Side-chain replacements in a minibinder against a DUF4178 domain-containing protein

The target, a DUF4178 domain-containing protein or possibly one domain of it: MRYKIGDQVKVRRDLVVGRDYNGYTFLSEMEKCRGKILFVFDYIEGGYKLTNAPITWTEEMFETLDVKGLNSLENGMTCELRDGVICKLLENGYGTYFLHKNGILSTDLDEEYYDDLTSRSDSDNDIMKISVSDNPFDFTHGAIIWEREEAVEMTLDEIEEALGYKVKIVGS

The starting binder, a 79-residue helical miniprotein: SELTEAEKAALRAQKAEELQIMVNFAENEKKKQPDDIKKQIQDLIDGLKEAAKNAGDDFAAQDEILKDAYDKLIKILAQ

This is the structural model for those sequences.
């Protein structure tokens, strides 16, 4: 399951009453939830139970609130890749692409990226940082709005130096 | 507050770079188009360069000129 109990999800605004979304039908009783942010409180076969929405929901019915999702990427955002390359996000009538400093669009993100913003083919291209910008030609970072968190392998001495005090690793 | 000459010089360089990237983007997209669209994009590029030159150190105007040209280009490409 992509979403866990306690996660927030946003209901897509474009859901159509009577249409199947991954094995569950969007019903007229669900209509008022379009665009709303609800919490996952339980699972059911292939779907989710949301707070104040007792009918069954699937992940196809949600927008991603997490800036990790491809659908939350907006035109003009600045992306930093794992290899340090800076790209701008541009949407056109064909899809979502990276604009490079030389003015070339490349990399159809819908084909080349997973929804968690990792590259399908090369981890050096994983998206690591995103900042919001309304200028698609300014390749500097503004305020970072999303940054990939990954575990860092550290010795106990390195952990203690970073924290500034001694720690003890306890067993499970 | 008033910009220093060093700040103005840095902004001139930044706006010139942004303009060049936009022009490069428009040139690259133009190459992909049929002749009637190529002409529309070329007219956009020419108008963008002239407007940016005329705006000079009005950096807010530079930003608006660039945004307007970008919005127009996207509309041209969507036809």
């Amino acid at each position: 399951m992509r979403y866990k109990i306690g996660d927030q999800v946003k209901v897509r605004r474009d859901l159509v009453v009577g249409r199947d979304y991954n094995g569950y039908t969007f019903l007229s009783e669900m209509e008022k939830c379009r665009g709303k942010i609800l919490f996952v409180f339980d699972y059911i076969e292939g779907g989710y139970k949301l707070t104040n929405a007792p009918i069954t929901w699937t992940e196809e019915m949600f927008e991603t609130l997490d800036v990790k999702g491809l659908n939350s990427l907006e035109n003009g955002m600045t992306c930093e890749l794992r290899d340090g390359v800076i790209c701008k996000l541009l949407e056109n009538g064909y899809g979502t692409y990276f604009l490079h400093k030389n003015g070339i669009l490349s990399t159809d993100l819908d084909e080349e990226y997973y929804d968690d913003l990792t590259s399908r083919s090369d981890s050096d291209n994983d998206i690591m940082k995103i900042s919001v910008s309304d200028n698609p030609f300014d390749f500097t970072h503004g305020a970072i709005i999303w940054e990939r968190e990954e575990a860092v392998e550290m010795t106990l001495d390195e952990i203690e130096e970073a924290l500034g005090y001694k720690v003890k690793i306890v067993g499970s | 507050s008033e910009l220093t000459e060093a700040e103005k010089a840095a902004l001139r360089a930044q706006k010139a770079e942004e303009l060049q990237i936009m022009v490069n983007f428009a040139e690259n997209e133009k190459k992909k188009q049929p002749d009637d669209i190529k002409k529309q994009i070329q007219d956009l590029i020419d108008g963008l360069k002239e407007a940016a030159k005329n705006a000079g150190d009005d950096f807010a105007a530079q930003d608006e000129i660039l945004k307007d040209a970008y919005d127009k280009l996207i509309k041209i490409l969507a036809q």

The site on the target consisted mostly of loops around the strand residues Leu90, Glu91 and Leu99. Its leucines, Pro136, Phe137 and Phe139 offered nonpolar surface, with polar residues such as Asn75, Asn92, Asn135 and Asp138 nearby. The binder met it with helices 1 and 3.

All structures and binding effects here were computed, and none was measured. Each design was made from, and compared with, the best one so far, called the working design.

1. F25S replaced the binder's Phe25, on helix 1, which lay against the target's Leu90, Leu99, Gly103, Leu105 and Phe137. With serine in place, predicted binding was far weaker than for the starting design. No reliable binding arrangement emerged, probably because a small polar side chain left this nonpolar patch uncovered.

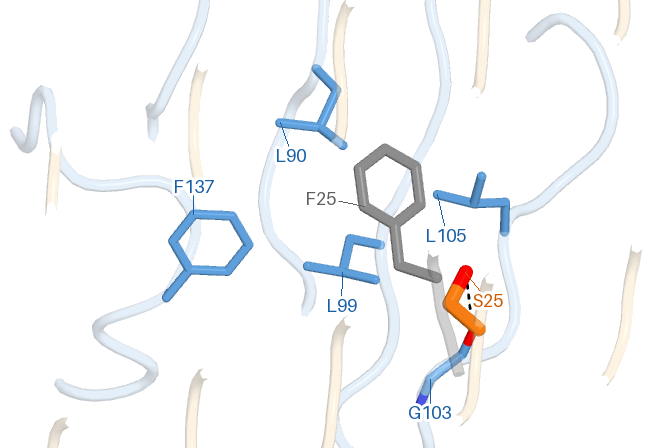
F25S, with the old side chain gray, the new one orange, and the target's Leu90, Leu99, Gly103, Leu105 and Phe137 blue. These views use one predicted model apiece and draw its polar contacts as dashes; some don't hold up in repeat predictions, and the text doesn't count them.

2. N28M and Y70M came together. On helix 1, Asn28 hydrogen-bonded to the backbone of the target's Gly103; on helix 3, Tyr70 hydrogen-bonded to the target's Asn75 and touched Leu90, Pro136 and Phe137. When the pair was modeled, the complex was greatly destabilized, and the binder's placement became uncertain. Methionine offered neither Asn28's amide nor Tyr70's ring, and either loss could have been responsible.

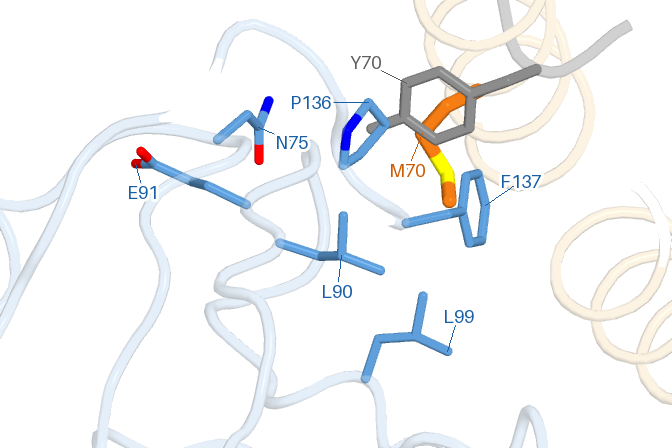
Y70M near the target's Asn75, Leu90, Pro136 and Phe137.

3. Y70F removed only the hydroxyl through which Tyr70 bonded to the target's Asn75. The predicted affinity stayed about where it was, and the starting design was retained. Phenylalanine still rested on Leu90, Pro136 and Phe137, suggesting that the ring mattered more than the hydrogen bond.

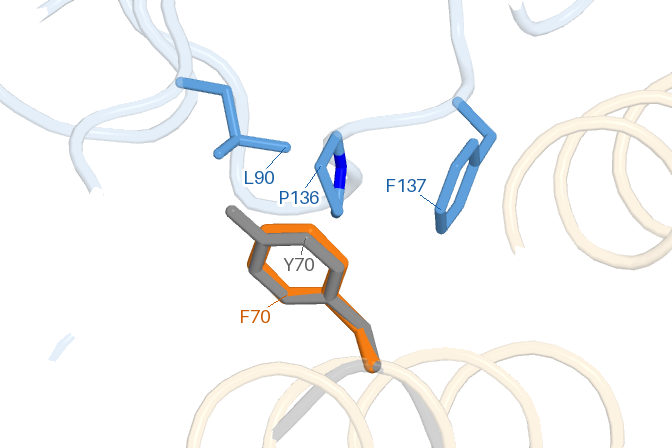
Y70F beside the target's Leu90, Pro136 and Phe137, with the old binder laid onto the new pose.

4. F25Y added a hydroxyl to the ring that covered the target's leucine patch. With tyrosine in place, predicted binding was far stronger, and this became the working design. Tyr25 kept Leu90, Leu99, Leu105 and Phe137, lost the contact with Gly103 and showed no hydrogen bond to the target. The contacts did not explain so large a gain.

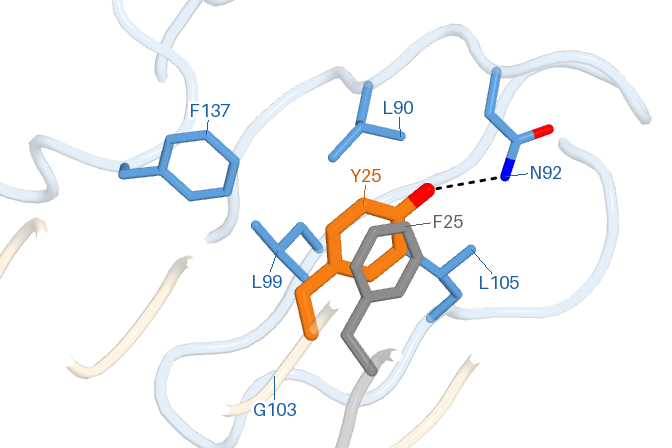
F25Y among the target's Leu90, Asn92, Leu99, Leu105 and Phe137.

5. E18K was paired with A78V. Glu18, on helix 1, hydrogen-bonded to the target's Asn135 and lay against Phe137 and the like-charged Asp138; Ala78, on helix 3, had no lasting contact. In the model the complex was destabilized, and the pair was dropped. Lys18 formed a salt bridge with Asp138 and Val78 reached Gly93, but the Asn135 bond disappeared, as did contact between the binder's Leu66 and Phe137. Those losses may have outweighed the better charge match.

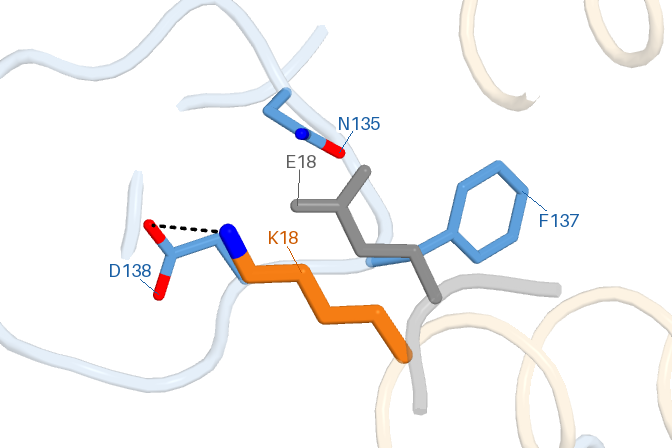
E18K beside the target's Asn135, Phe137 and Asp138.

6. Y25M and I74T replaced the ring on the leucine patch and a helix 3 isoleucine that grazed the target's Glu91 and Asn92. The computed affinity was essentially unchanged, so the working design stood. Met25 covered the same residues as tyrosine, plus Gly103, while Thr74 only brushed Asn92. A long, flexible nonpolar chain apparently could stand in for the ring, at least alongside Thr74.

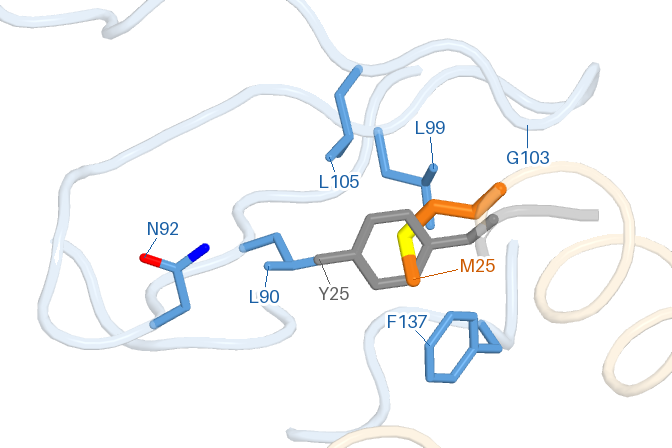
Y25M among the target's Leu90, Leu99, Gly103, Leu105 and Phe137.

7. E18S and I21A shortened two helix 1 residues: Glu18, the partner of the target's Asn135, and Ile21, which touched Phe137 and Phe139. With both in place, predicted binding was weaker than for the working design. Ser18 bonded to the backbone of Phe137 instead of Asn135, and Ala21 still touched both phenylalanines. The binder's Gln14 reached Thr140, while its Leu66 left Phe137. Either the lost Asn135 bond or the reduced nonpolar bulk could account for the decline.

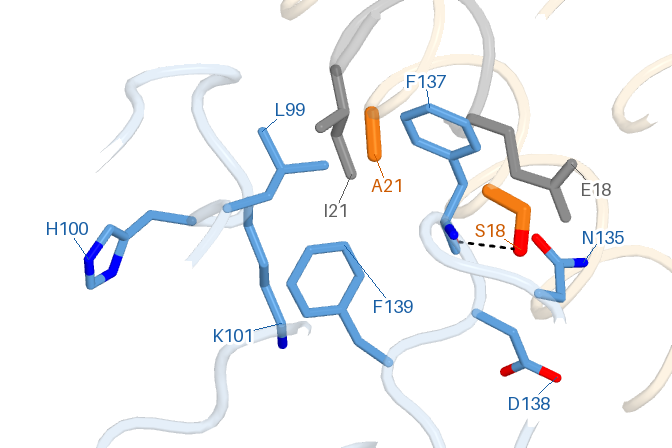
I21A and E18S near the target's Asn135, Phe137, Asp138 and Phe139.

8. A78G removed the methyl group from a residue near the binder's C-terminus that had no persistent target contact. The modeled complex was about as stable as before, and alanine was kept. Glycine made no steady contact either, and so near the chain's end its poor helix propensity probably cost little.

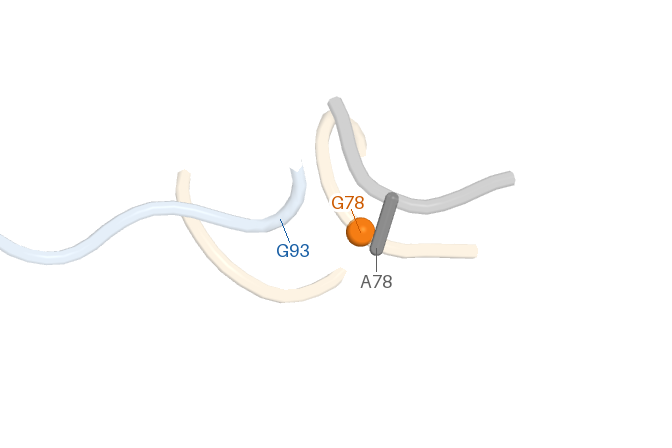
A78G near the target's Gly93.

9. Y25Q and Y70Q replaced both interface tyrosines, one on the target's leucine patch and the other on Pro136, Phe137 and Asn75. The predicted affinity fell steeply, and no dependable pose was found. Glutamine can hydrogen-bond, but it was presumably a poor substitute for broad rings on nonpolar surface. The two effects could not be separated.

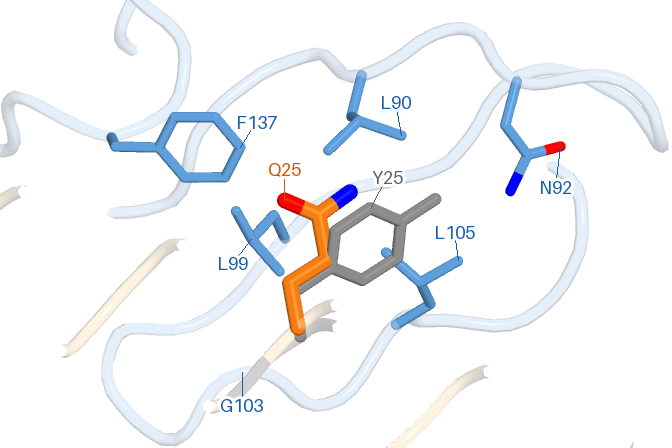
Y25Q laid onto the earlier design's pose, among the target's Leu90, Leu99, Leu105 and Phe137.

10. Y25D and Y70F altered the same two tyrosines, which both touched the target's Phe137. With these in place, binding was predicted to be far weaker, with no well-defined complex. Y70F alone had been tolerated in the starting design, so the likelier cause was Asp25, whose charge would be costly to bury among leucines.

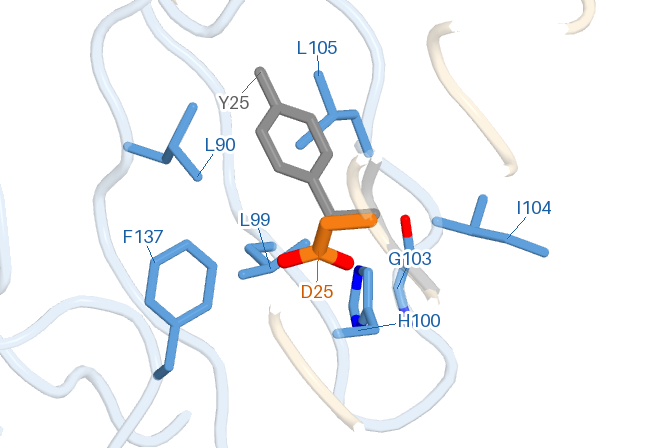
Y25D laid onto the earlier design's pose, among the target's Leu90, Leu99, Leu105 and Phe137.

11. E18K, now alone, reversed the charge of the residue that bonded to the target's Asn135 and sat beside Asp138. When it was modeled, the complex was strongly destabilized. Lys18 again paired with Asp138, and the binder's Lys67 gained a salt bridge to Asp134, yet the Asn135 bond and Leu66's contact with Phe137 were again lost. Glutamate's fit here seemed worth more than the added salt bridges. The milder decline in design 5 suggested that Val78 had partly compensated.

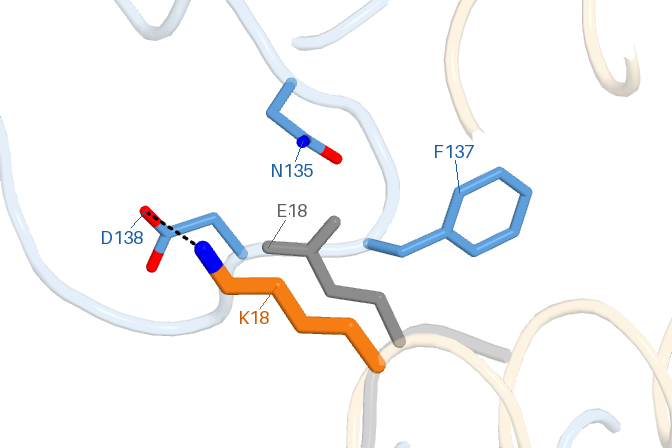
E18K with the target's Asn135, Phe137 and Asp138.

12. Y70E and L77A both fell on helix 3, where Tyr70 contacted the target's Asn75, Pro136 and Phe137, and Leu77 lightly touched Tyr94. The computed affinity dropped sharply, and the binder could not be placed with confidence. A carboxylate against proline and phenylalanine was the more plausible cause, although Ala77 was not tested alone.

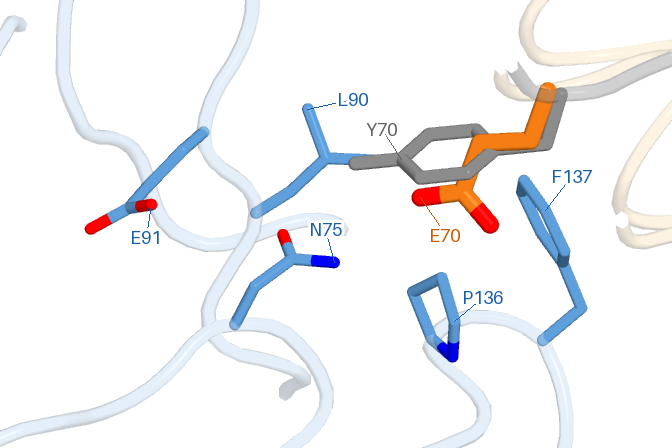
Y70E laid onto the earlier design's pose, near the target's Asn75, Pro136 and Phe137.

13. Y25V and L77I put β-branched residues in place of the ring on the leucine patch and the leucine that skimmed the target's Tyr94. With this pair, predicted binding was much weaker than for the working design. Val25 reached only Leu99 and Gly103, and Ile77 made no steady contact. The binder's Ile21 also lost Phe137, and its Tyr70 lost Pro136. Valine was nonpolar but probably too short to span the patch.

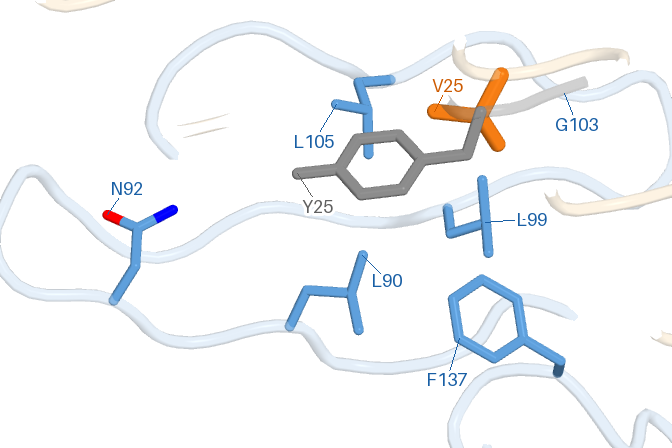
Y25V among the target's Leu90, Leu99, Gly103, Leu105 and Phe137.

14. M22P and Y25A changed helix 1 where Met22 touched the target's Phe137 and Tyr25 covered that residue and the leucines. The modeled complex was severely destabilized. Pro22 still met Phe137, but Ala25 touched only Gly103. The binder's Tyr70 picked up backbone hydrogen bonds to Gly76 and Leu89, and its Glu18 lost Asp138, suggesting a shifted pose. Both the uncovered patch and a proline within the helix could have contributed.

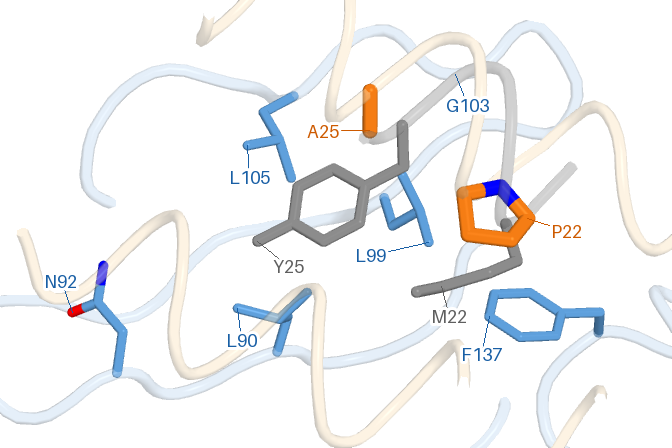
Y25A and M22P near the target's Leu90, Leu99, Gly103, Leu105 and Phe137.

15. I74Y and L77N replaced helix 3 residues that made only glancing contact, Ile74 with the target's Glu91 and Asn92, and Leu77 with Tyr94. The predicted affinity rose, and the pair entered the working design. Tyr74 lay along Glu91, Asn92 and Gly93, while Asn77 bonded to the backbone of Asn92 and rested against Tyr94. Fuller engagement of this loop probably outweighed the loss of Ile21's contact with Phe137 and Tyr70's with Pro136, though neither replacement could be credited alone.

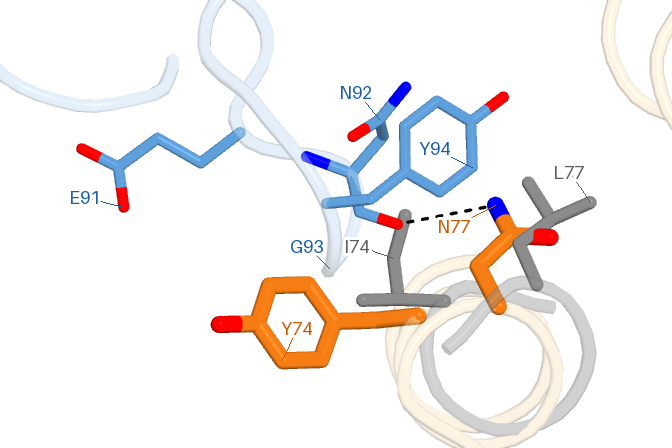
I74Y and L77N along the target's Glu91, Asn92, Gly93 and Tyr94.

16. Q33M, in a binder loop, and Q62L, on helix 3, replaced glutamines with no stable target contact. With both in place, predicted binding was stronger than for the working design, and both were kept. Met33 just reached the target's Tyr94, and Leu62 had no steady partner there. Elsewhere, the binder's Gln14 gained hydrogen bonds to Asp138 and Thr140 and contact with His141. The effect may have been indirect, since the new side chains' own contacts explained little.

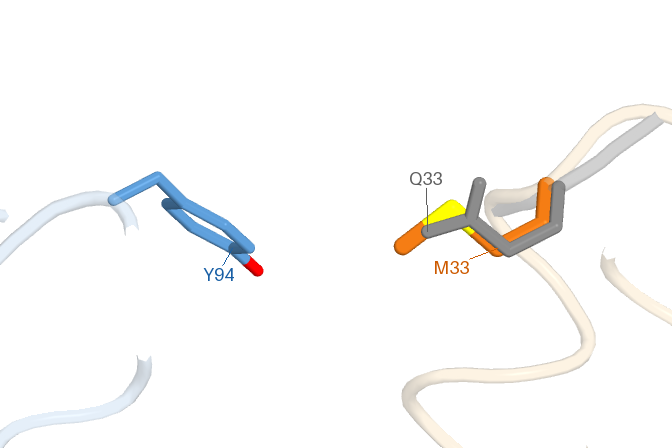
Q33M near the target's Tyr94.

Design 16 was the best overall, carrying F25Y, Q33M, Q62L, I74Y and L77N. Its interface was modeled with confidence, and its predicted binding was far stronger than that of the starting design.

Its sequence: SELTEAEKAALRAQKAEELQIMVNYAENEKKKMPDDIKKQIQDLIDGLKEAAKNAGDDFAALDEILKDAYDKLYKINAQ

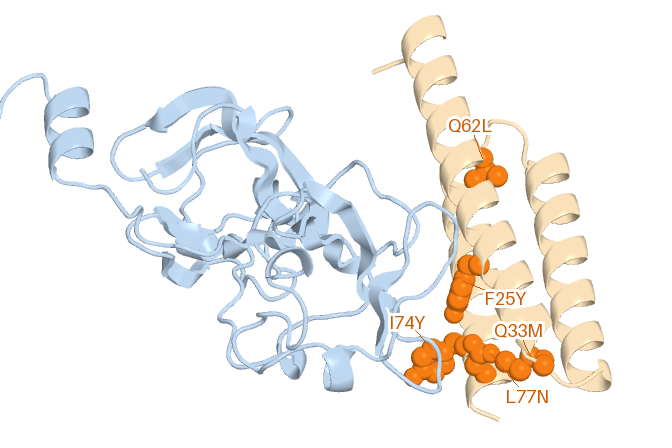
The whole final complex, with the target pale blue, the binder pale orange and the side chains that differ from the start as orange spheres.

The predictions favored, above all, a large, mostly nonpolar side chain at binder position 25, spanning the target's Leu90, Leu99, Leu105 and Phe137. Tyrosine clearly outdid phenylalanine, and methionine matched tyrosine in a paired design. At position 70 they favored an aromatic ring against Phe137, with the hydroxyl apparently optional. Position 18 did best as glutamate bonded to Asn135, despite neighboring Asp138.

Around this core, the favored design kept Ile21 and Met22 on the target's Phe137 and Asn28 bonded to the Gly103 backbone, though none was tested alone. It also engaged the target's Glu91 to Tyr94 stretch with a ring at 74 and an amide at 77, and carried nonpolar residues at 33 and 62, each benefit seen only for the pair. The predictions argued against small, strongly polar or charged residues at 25, nonaromatic residues at 70 (tried only in pairs), and lysine at 18, even though it formed a salt bridge.